Researcher: The target is the tRNA threonylcarbamoyladenosine biosynthesis protein TsaE from Candidatus Falkowbacteria.

Target sequence: MKIVTNSEQETLDFARKFVLELKGGEVFLLEGNLGAGKSVFVRGVAMGLGVKKNITSPTFVIMKVYDVAKHDKIKKLVHIDAYRVEADDLFQIGLEEYLNDPETVVFIEWGEKVAKDLKKYKFKTIKIEHQDNLREINIQ

Starting minibinder: MTPREVYLQQKAAYRRILGQLRALGPDADDSIEMFEINWFGADNAPDRKAALRLGLHSLRKLRKAQQ

Modeller: All structures and binding effects here are predicted from modelled interfaces, not measured.

Researcher: The first round changes the binder's Ala42 to Pro, in a loop grazing target Lys64, and Ala50 to Lys, in helix 3 near target Met63 and Ile93. Would the predicted grip loosen?

Modeller: Yes, sharply, with no reliable placement on the target. Proline may distort the loop, or lysine may crowd a greasy spot. The start remains the working design.

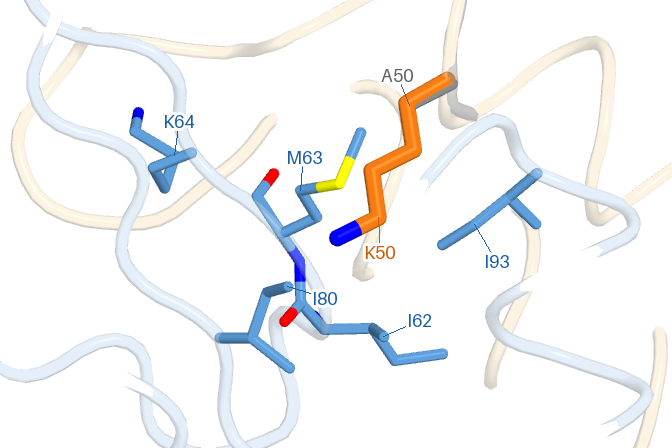
Ala50 to Lys, overlaid on the earlier pose near Met63 and Ile93, with old side chains gray, new ones orange and target residues blue. The close-ups each come from a single predicted structure, whose polar contacts are dashed; some don't hold up in repeat predictions, and the text doesn't count them.

Researcher: Asn38 in helix 2 hydrogen-bonds to the target backbone at Phe60 and Ile62, and rests against Val61 and Ile62. Does Asn38 to Gln gain or lose predicted affinity?

Modeller: It loses affinity and is dropped. The longer amide keeps the packing and the Ile62 bond but misses Phe60, which may explain the loss.

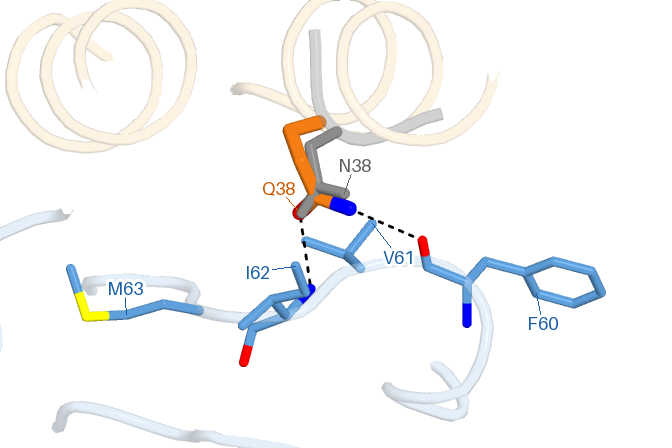
Asn38 to Gln beside target Phe60, Val61 and Ile62.

Researcher: In helix 2, Ile37 lies against target Phe60 and Val61, and Gly41's backbone bonds to target Lys64. What is the expected effect of Ile37 to Arg with Gly41 to Leu?

Modeller: Greatly diminished binding is expected, with no dependable pose. Perhaps the close backbone approach at 41 leaves no room for leucine, though arginine could also be responsible.

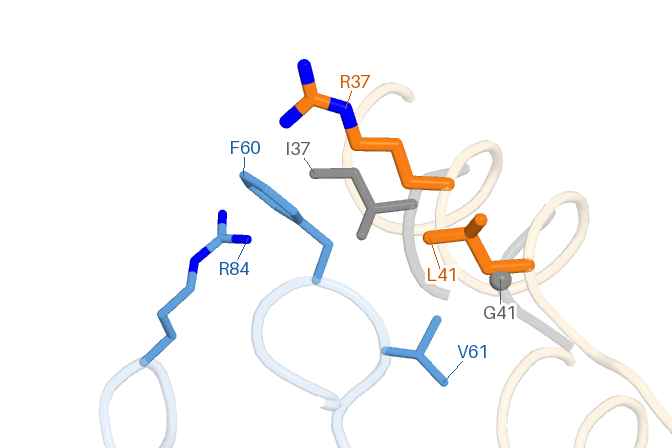
Ile37 to Arg and Gly41 to Leu, with target Phe60, Val61 and Arg84.

Researcher: Would Asn38 to Gln improve the binder alongside His57 to Tyr? That helix 3 histidine bonds to target Asp88 and Asp89 and touches Gln92.

Modeller: Probably, yes; this becomes the working design. Gln38 now makes both backbone bonds, while Tyr57 bonds to Asp88 and lies against Asp89 and Gln92. Since glutamine alone fared worse, tyrosine seems to help, at least in this pairing.

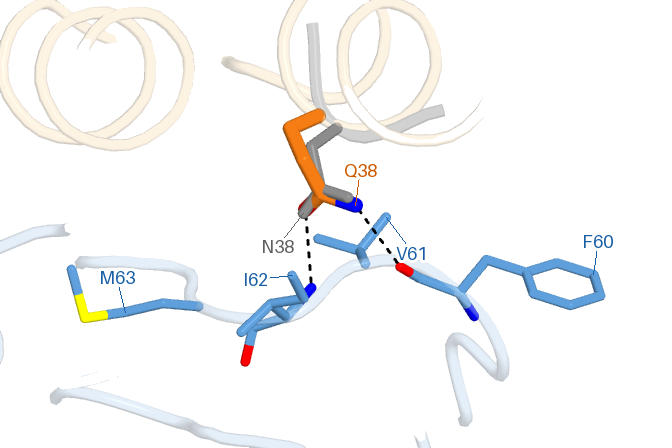
Asn38 to Gln against target Phe60, Val61 and Ile62.

Researcher: Next come Gln38 to Arg, at those backbone bonds, Ala50 to Gly, near target Ile93, and Asp47 to Leu. Asp47 in helix 3 forms a salt bridge with target Lys64 and bonds to the target's Val65 backbone. Weaker or stronger?

Modeller: Much weaker in the prediction, and no convincing complex forms. Losing the amide or the acid could remove an anchor, and glycine may destabilise the helix.

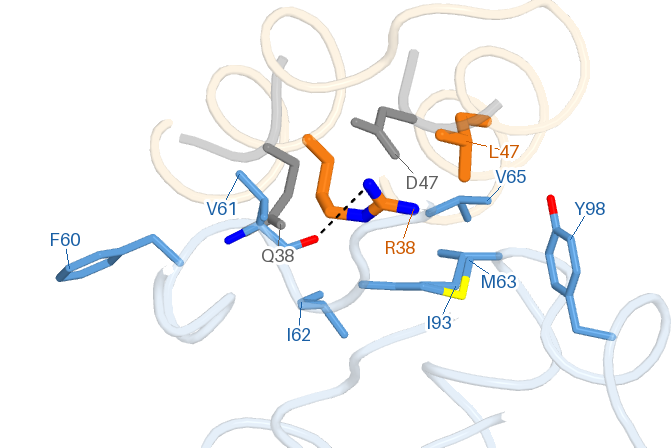
Gln38 to Arg and Asp47 to Leu, near target Phe60, Ile62 and Val65.

Researcher: Categorise Ile37 to Leu, beside target Phe60, with Asp47 to Val, at target Lys64: enhancing, reducing or neutral?

Modeller: Predicted to be strongly affinity-reducing, with the pose unresolved. Leucine is the milder substitution, so I suspect valine, which can neither pair with lysine nor hydrogen-bond through its side chain.

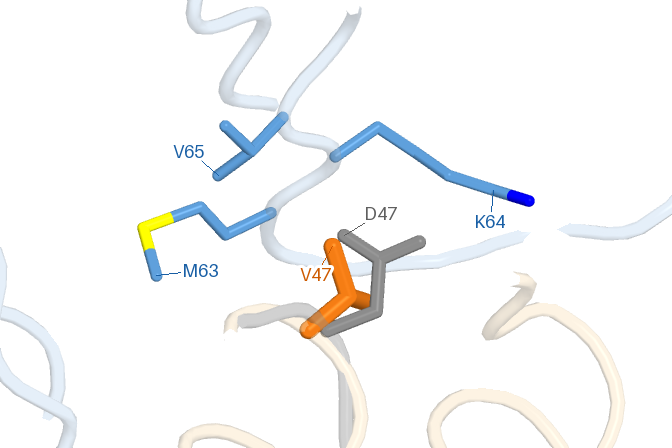
Asp47 to Val beside target Met63, Lys64 and Val65.

Researcher: In helix 3, Lys49 skims target Glu97, and Lys61 pairs with target Asp89. Would Lys49 to Met with Lys61 to Ala loosen the modelled grip?

Modeller: Yes, greatly, leaving no trustworthy pose. Both mutations remove positive charge facing target acids, which plausibly matters.

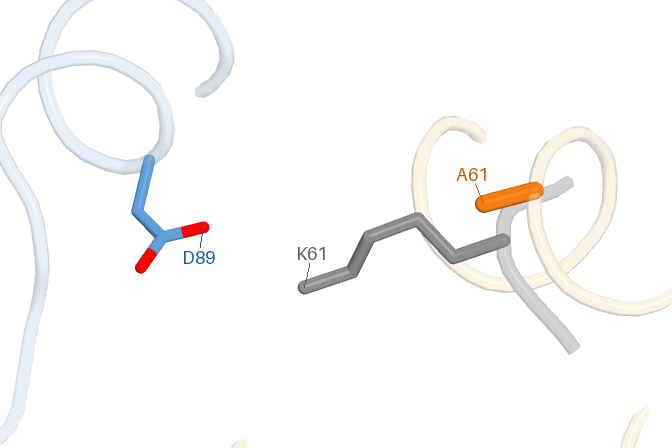
Lys61 to Ala opposite target Asp89.

Researcher: Now Gly41 to Ile, Asp43 to Asn and Leu54 to Ile. Gly41 bonds to target Lys64, loop residue Asp43 pairs with target Lys53 and Lys64, and Leu54 in helix 3 touches target Ile62 and Ile93. Is affinity gained or lost?

Modeller: Predicted affinity falls steeply, and the binder finds no settled position. Crowding at 41 or lost charge at 43 could explain it, but no mutation is isolated.

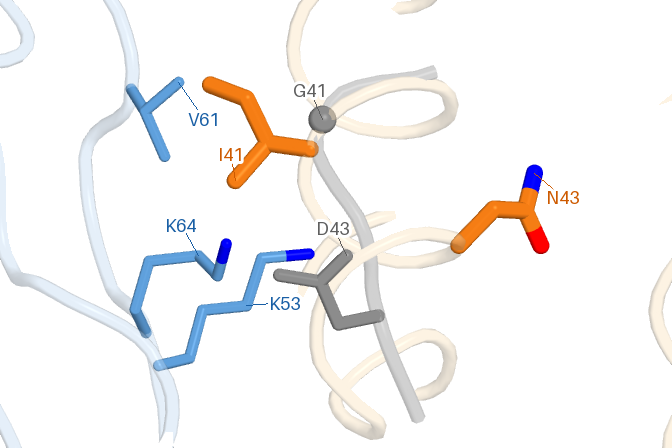
Asp43 to Asn and Gly41 to Ile, overlaid on the earlier pose near target Lys53, Val61 and Lys64.

Researcher: What is expected from Asp47 to Glu alone, where the acid holds target Lys64 and the Val65 backbone?

Modeller: It is expected to enhance binding, and it joins the working design. Glutamate keeps both interactions and also packs against Val65. The extra methylene apparently adds contact without sacrificing charge.

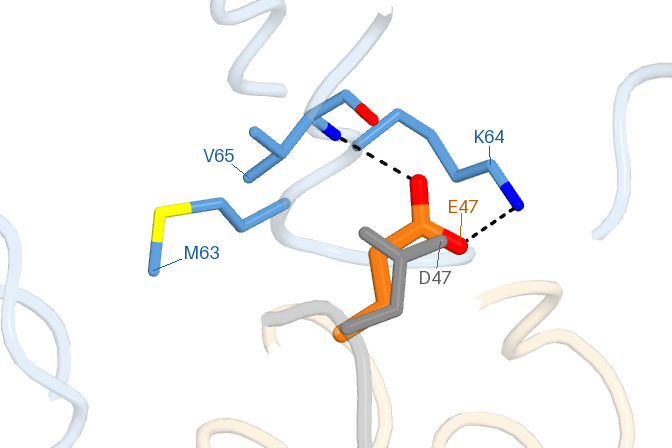
Asp47 to Glu with target Met63, Lys64 and Val65.

Researcher: Would Ile37 to Asn, Gln38 to Asn and Arg53 to Ile make a better binder? The first two sit by target Phe60. Arg53 in helix 3 pairs with target Glu97, lies against target Ile93 and bonds to its backbone.

Modeller: Probably not; it looks far worse. Both asparagines preserve their predecessors' contacts, but Ile53 keeps only the packing. Losing arginine's polar links is the likeliest cause, despite small contact gains elsewhere.

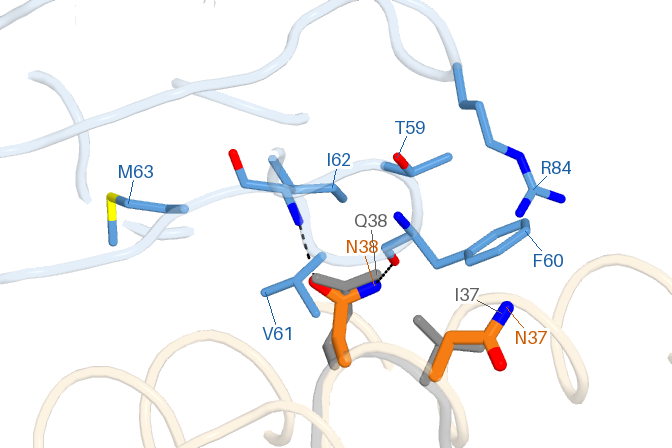
Gln38 to Asn and Ile37 to Asn, near target Phe60, Val61 and Ile62.

Researcher: Leu54 now touches target Ile93, and Tyr57 rests on target Asp89 and Gln92. Weaker or stronger with Leu54 to Tyr and Tyr57 to His?

Modeller: Neither, by prediction, so the working design stands. Tyr54 reaches Ile62 as well, and His57 bonds to Asp88 and Asp89. These extra contacts bring no evident benefit.

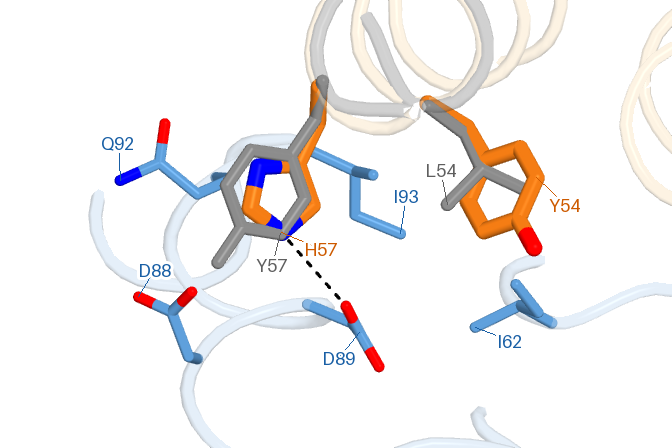
Tyr57 to His and Leu54 to Tyr, with target Ile62, Asp88, Asp89 and Ile93.

Researcher: How would you categorise Leu54 to Arg alone, next to target Ile93?

Modeller: Strongly affinity-reducing in the model, with no credible docking. Since tyrosine seemed tolerated, burying a charge among the target's isoleucines is a likelier problem than size.

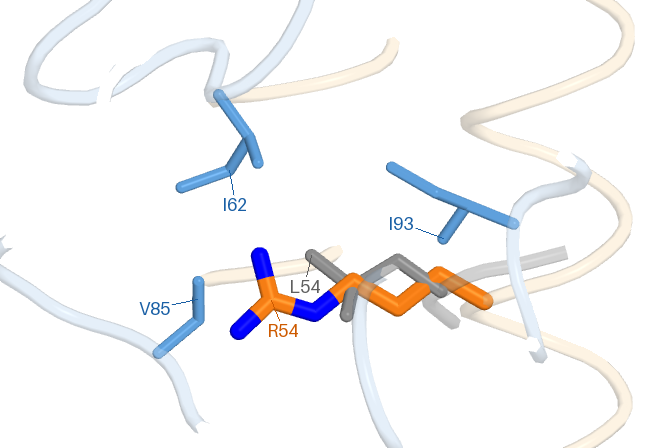
Leu54 to Arg among target Ile62, Val85 and Ile93.

Researcher: Along helix 3, Pro46 touches target Val65, Tyr57 meets target Asp89 and Gln92, and Arg60 bonds to that glutamine. Would Pro46 to Tyr, Tyr57 to Arg and Arg60 to His loosen the predicted grip?

Modeller: Yes, considerably. Tyr46 additionally reaches target Lys76 and Arg57 pairs with Asp88 and Asp89, but His60 loses steady contact and the binder's Lys61 loses its salt bridge. Arg57 may simply compete with Lys61 for Asp89.

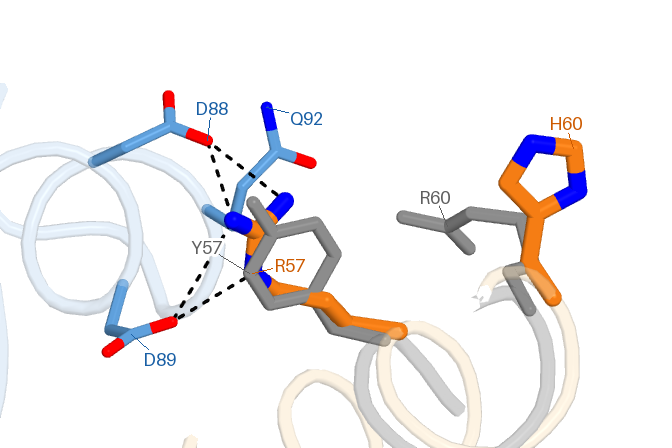
Tyr57 to Arg and Arg60 to His, facing target Asp88, Asp89 and Gln92.

Researcher: Does Gln38 to Phe with Ala50 to Val gain or lose affinity? Gln38 bonds to the target backbone, while Ala50 only brushes target Met63 and Ile93.

Modeller: It is predicted to lose a great deal. Val50 packs against Ile93, and Phe38 keeps the packing but cannot make the backbone bonds, probably a major cost. Contacts also shift elsewhere: the binder's Lys49 gains a salt bridge while Lys61 loses one.

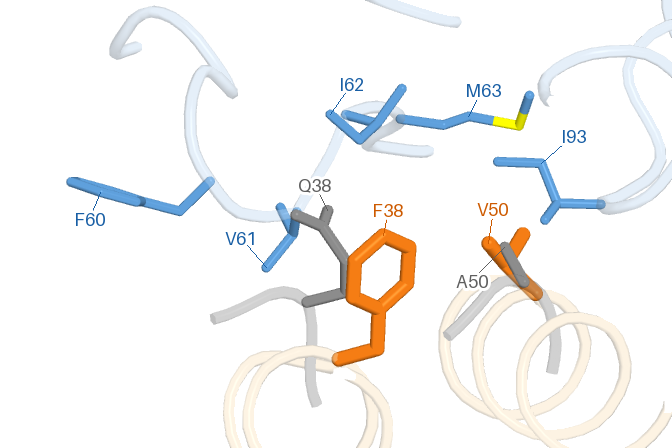
Gln38 to Phe and Ala50 to Val, near target Phe60, Ile62 and Ile93.

Researcher: At those same sites, what should I expect from Gln38 to Leu and Ala50 to Met, plus Tyr57 to Lys by target Asp89 and Gln92?

Modeller: Binding is expected to diminish sharply, with no reliable pose. Removing the amide at 38 again accompanies a loss, though Ala50 has changed each time too.

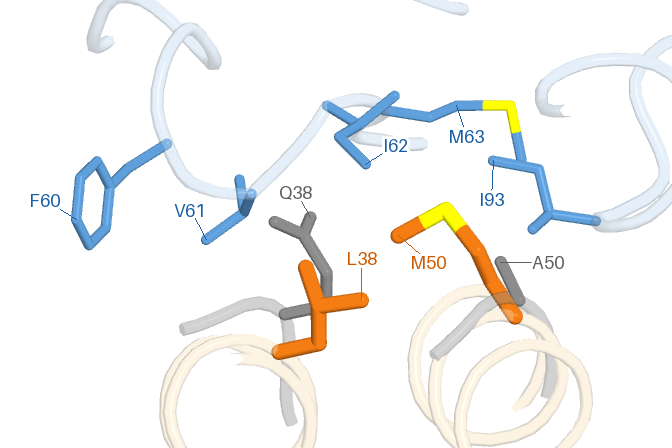
Gln38 to Leu and Ala50 to Met, with target Phe60, Ile62 and Ile93.

Researcher: In helix 2, Met34 touches target Arg84, while Asp29 and Phe40 have no steady target contact. Would Asp29 to Arg, Met34 to Phe and Phe40 to His improve the binder?

Modeller: Probably, yes, and the working design takes all three. Phe34 spreads across target Ile62, Arg84 and Val85, and the binder's Leu54 regains Ile62. The ring plausibly fills this largely hydrophobic patch better, though Arg29 and His40, still without steady contact, could contribute indirectly.

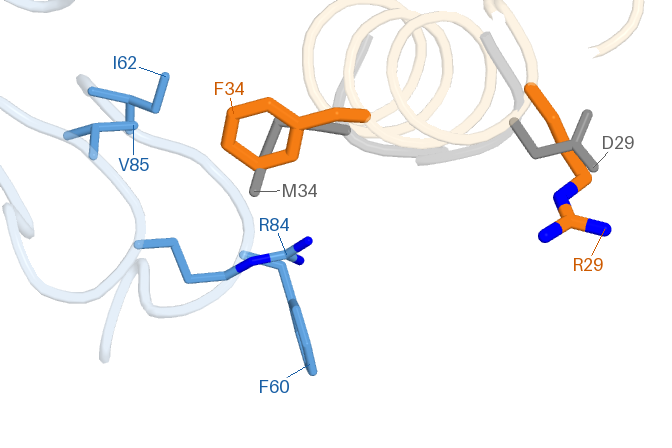
Met34 to Phe and Asp29 to Arg, with target Ile62, Arg84 and Val85.

Researcher: Weaker or stronger with Ile37 to Glu, beside target Phe60, and Tyr57 to His, beside target Asp89 and Gln92?

Modeller: Neither, as modelled, so neither is kept. Glu37 trades Phe60 packing for a salt bridge with target Arg84, and His57 again bonds to both aspartates. Both positions seem to allow alternatives.

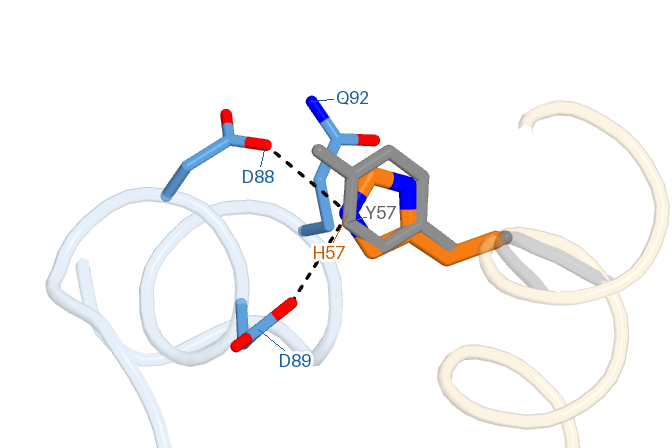
Tyr57 to His near target Asp88, Asp89 and Gln92.

Researcher: Categorise Lys49 to Ile with Arg53 to Tyr. Lys49 grazes target Glu97, while Arg53 holds both that acid and target Ile93.

Modeller: Affinity-reducing, by prediction. Ile49 has no steady contact, and Tyr53 keeps only the Ile93 packing. As with isoleucine there, the missing salt bridge and backbone bond are the likely cost.

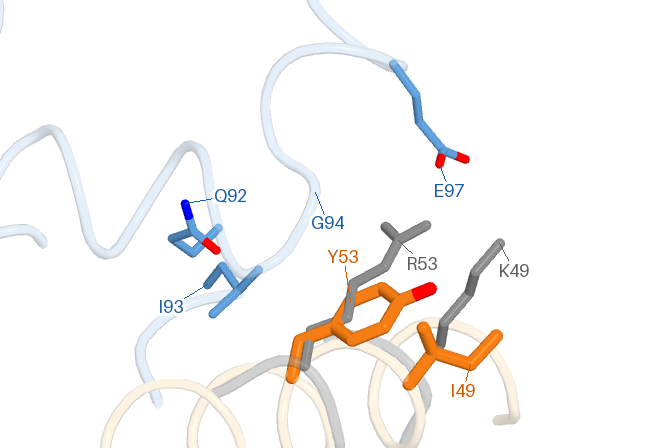
Arg53 to Tyr and Lys49 to Ile, by target Ile93 and Glu97.

Researcher: Glu47 pairs with target Lys64, and Lys49 and Arg53 face target Glu97. Would Glu47 to Lys, Lys49 to Arg and Arg53 to Glu loosen the grip?

Modeller: Yes, the predicted loss is large, and no stable placement emerges. The reversals at 47 and 53 would each put like charges together.

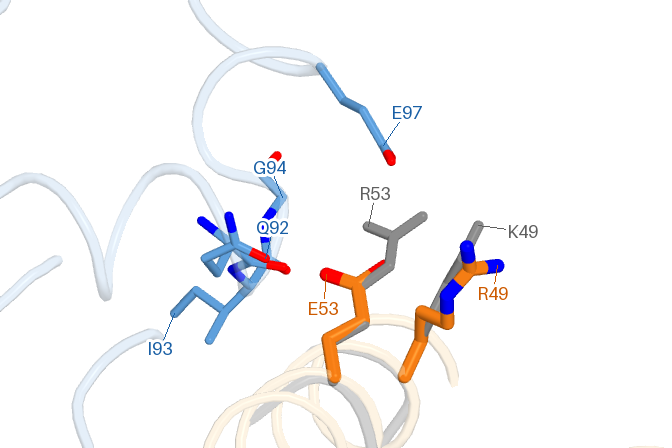
Lys49 to Arg and Arg53 to Glu, overlaid on the earlier pose near target Ile93 and Glu97.

Researcher: Which design is best overall?

Modeller: The working design carrying Arg29, Phe34, Gln38, His40, Glu47 and Tyr57. It is predicted to bind far better than the start, with a confidently modelled interface.

Final sequence: MTPREVYLQQKAAYRRILGQLRALGPDARDSIEFFEIQWHGADNAPERKAALRLGLYSLRKLRKAQQ

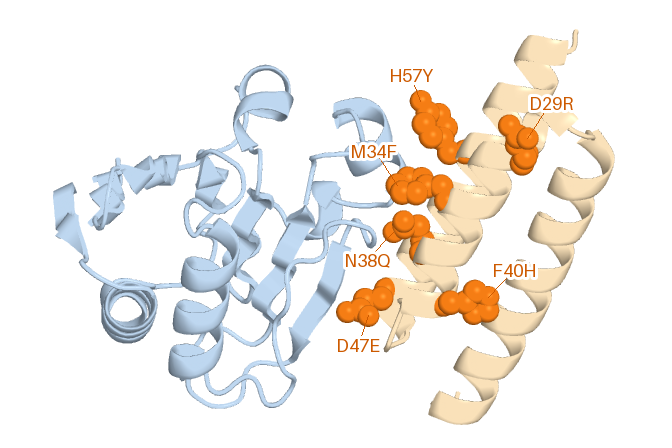
The whole final complex, with the target pale blue, the binder pale orange and side chains that differ from the start as orange spheres.

Researcher: What does this target want from a binder?

Modeller: The predictions favor an amide at binder position 38, bonding to the target backbone at Phe60 and Ile62. They favor acids at 43 and 47 facing target Lys64, with glutamate preferred at 47. Positive charge belongs opposite the target's acids: Arg53 against Glu97 and Lys61 against Asp89.

Uncharged packing suits the target's Ile62, Val85 and Ile93 patch, supplied by Phe34 and Leu54. Position 57 accepts tyrosine or histidine, beside Arg60's bond to target Gln92. Keeping Gly41 and Ala50 looks prudent, though neither was changed alone.

The predictions argue against arginine at 54, greasy replacements at 38, 47 or 53, and reversing the paired charges. Added contacts do not appear to compensate for losing these anchors.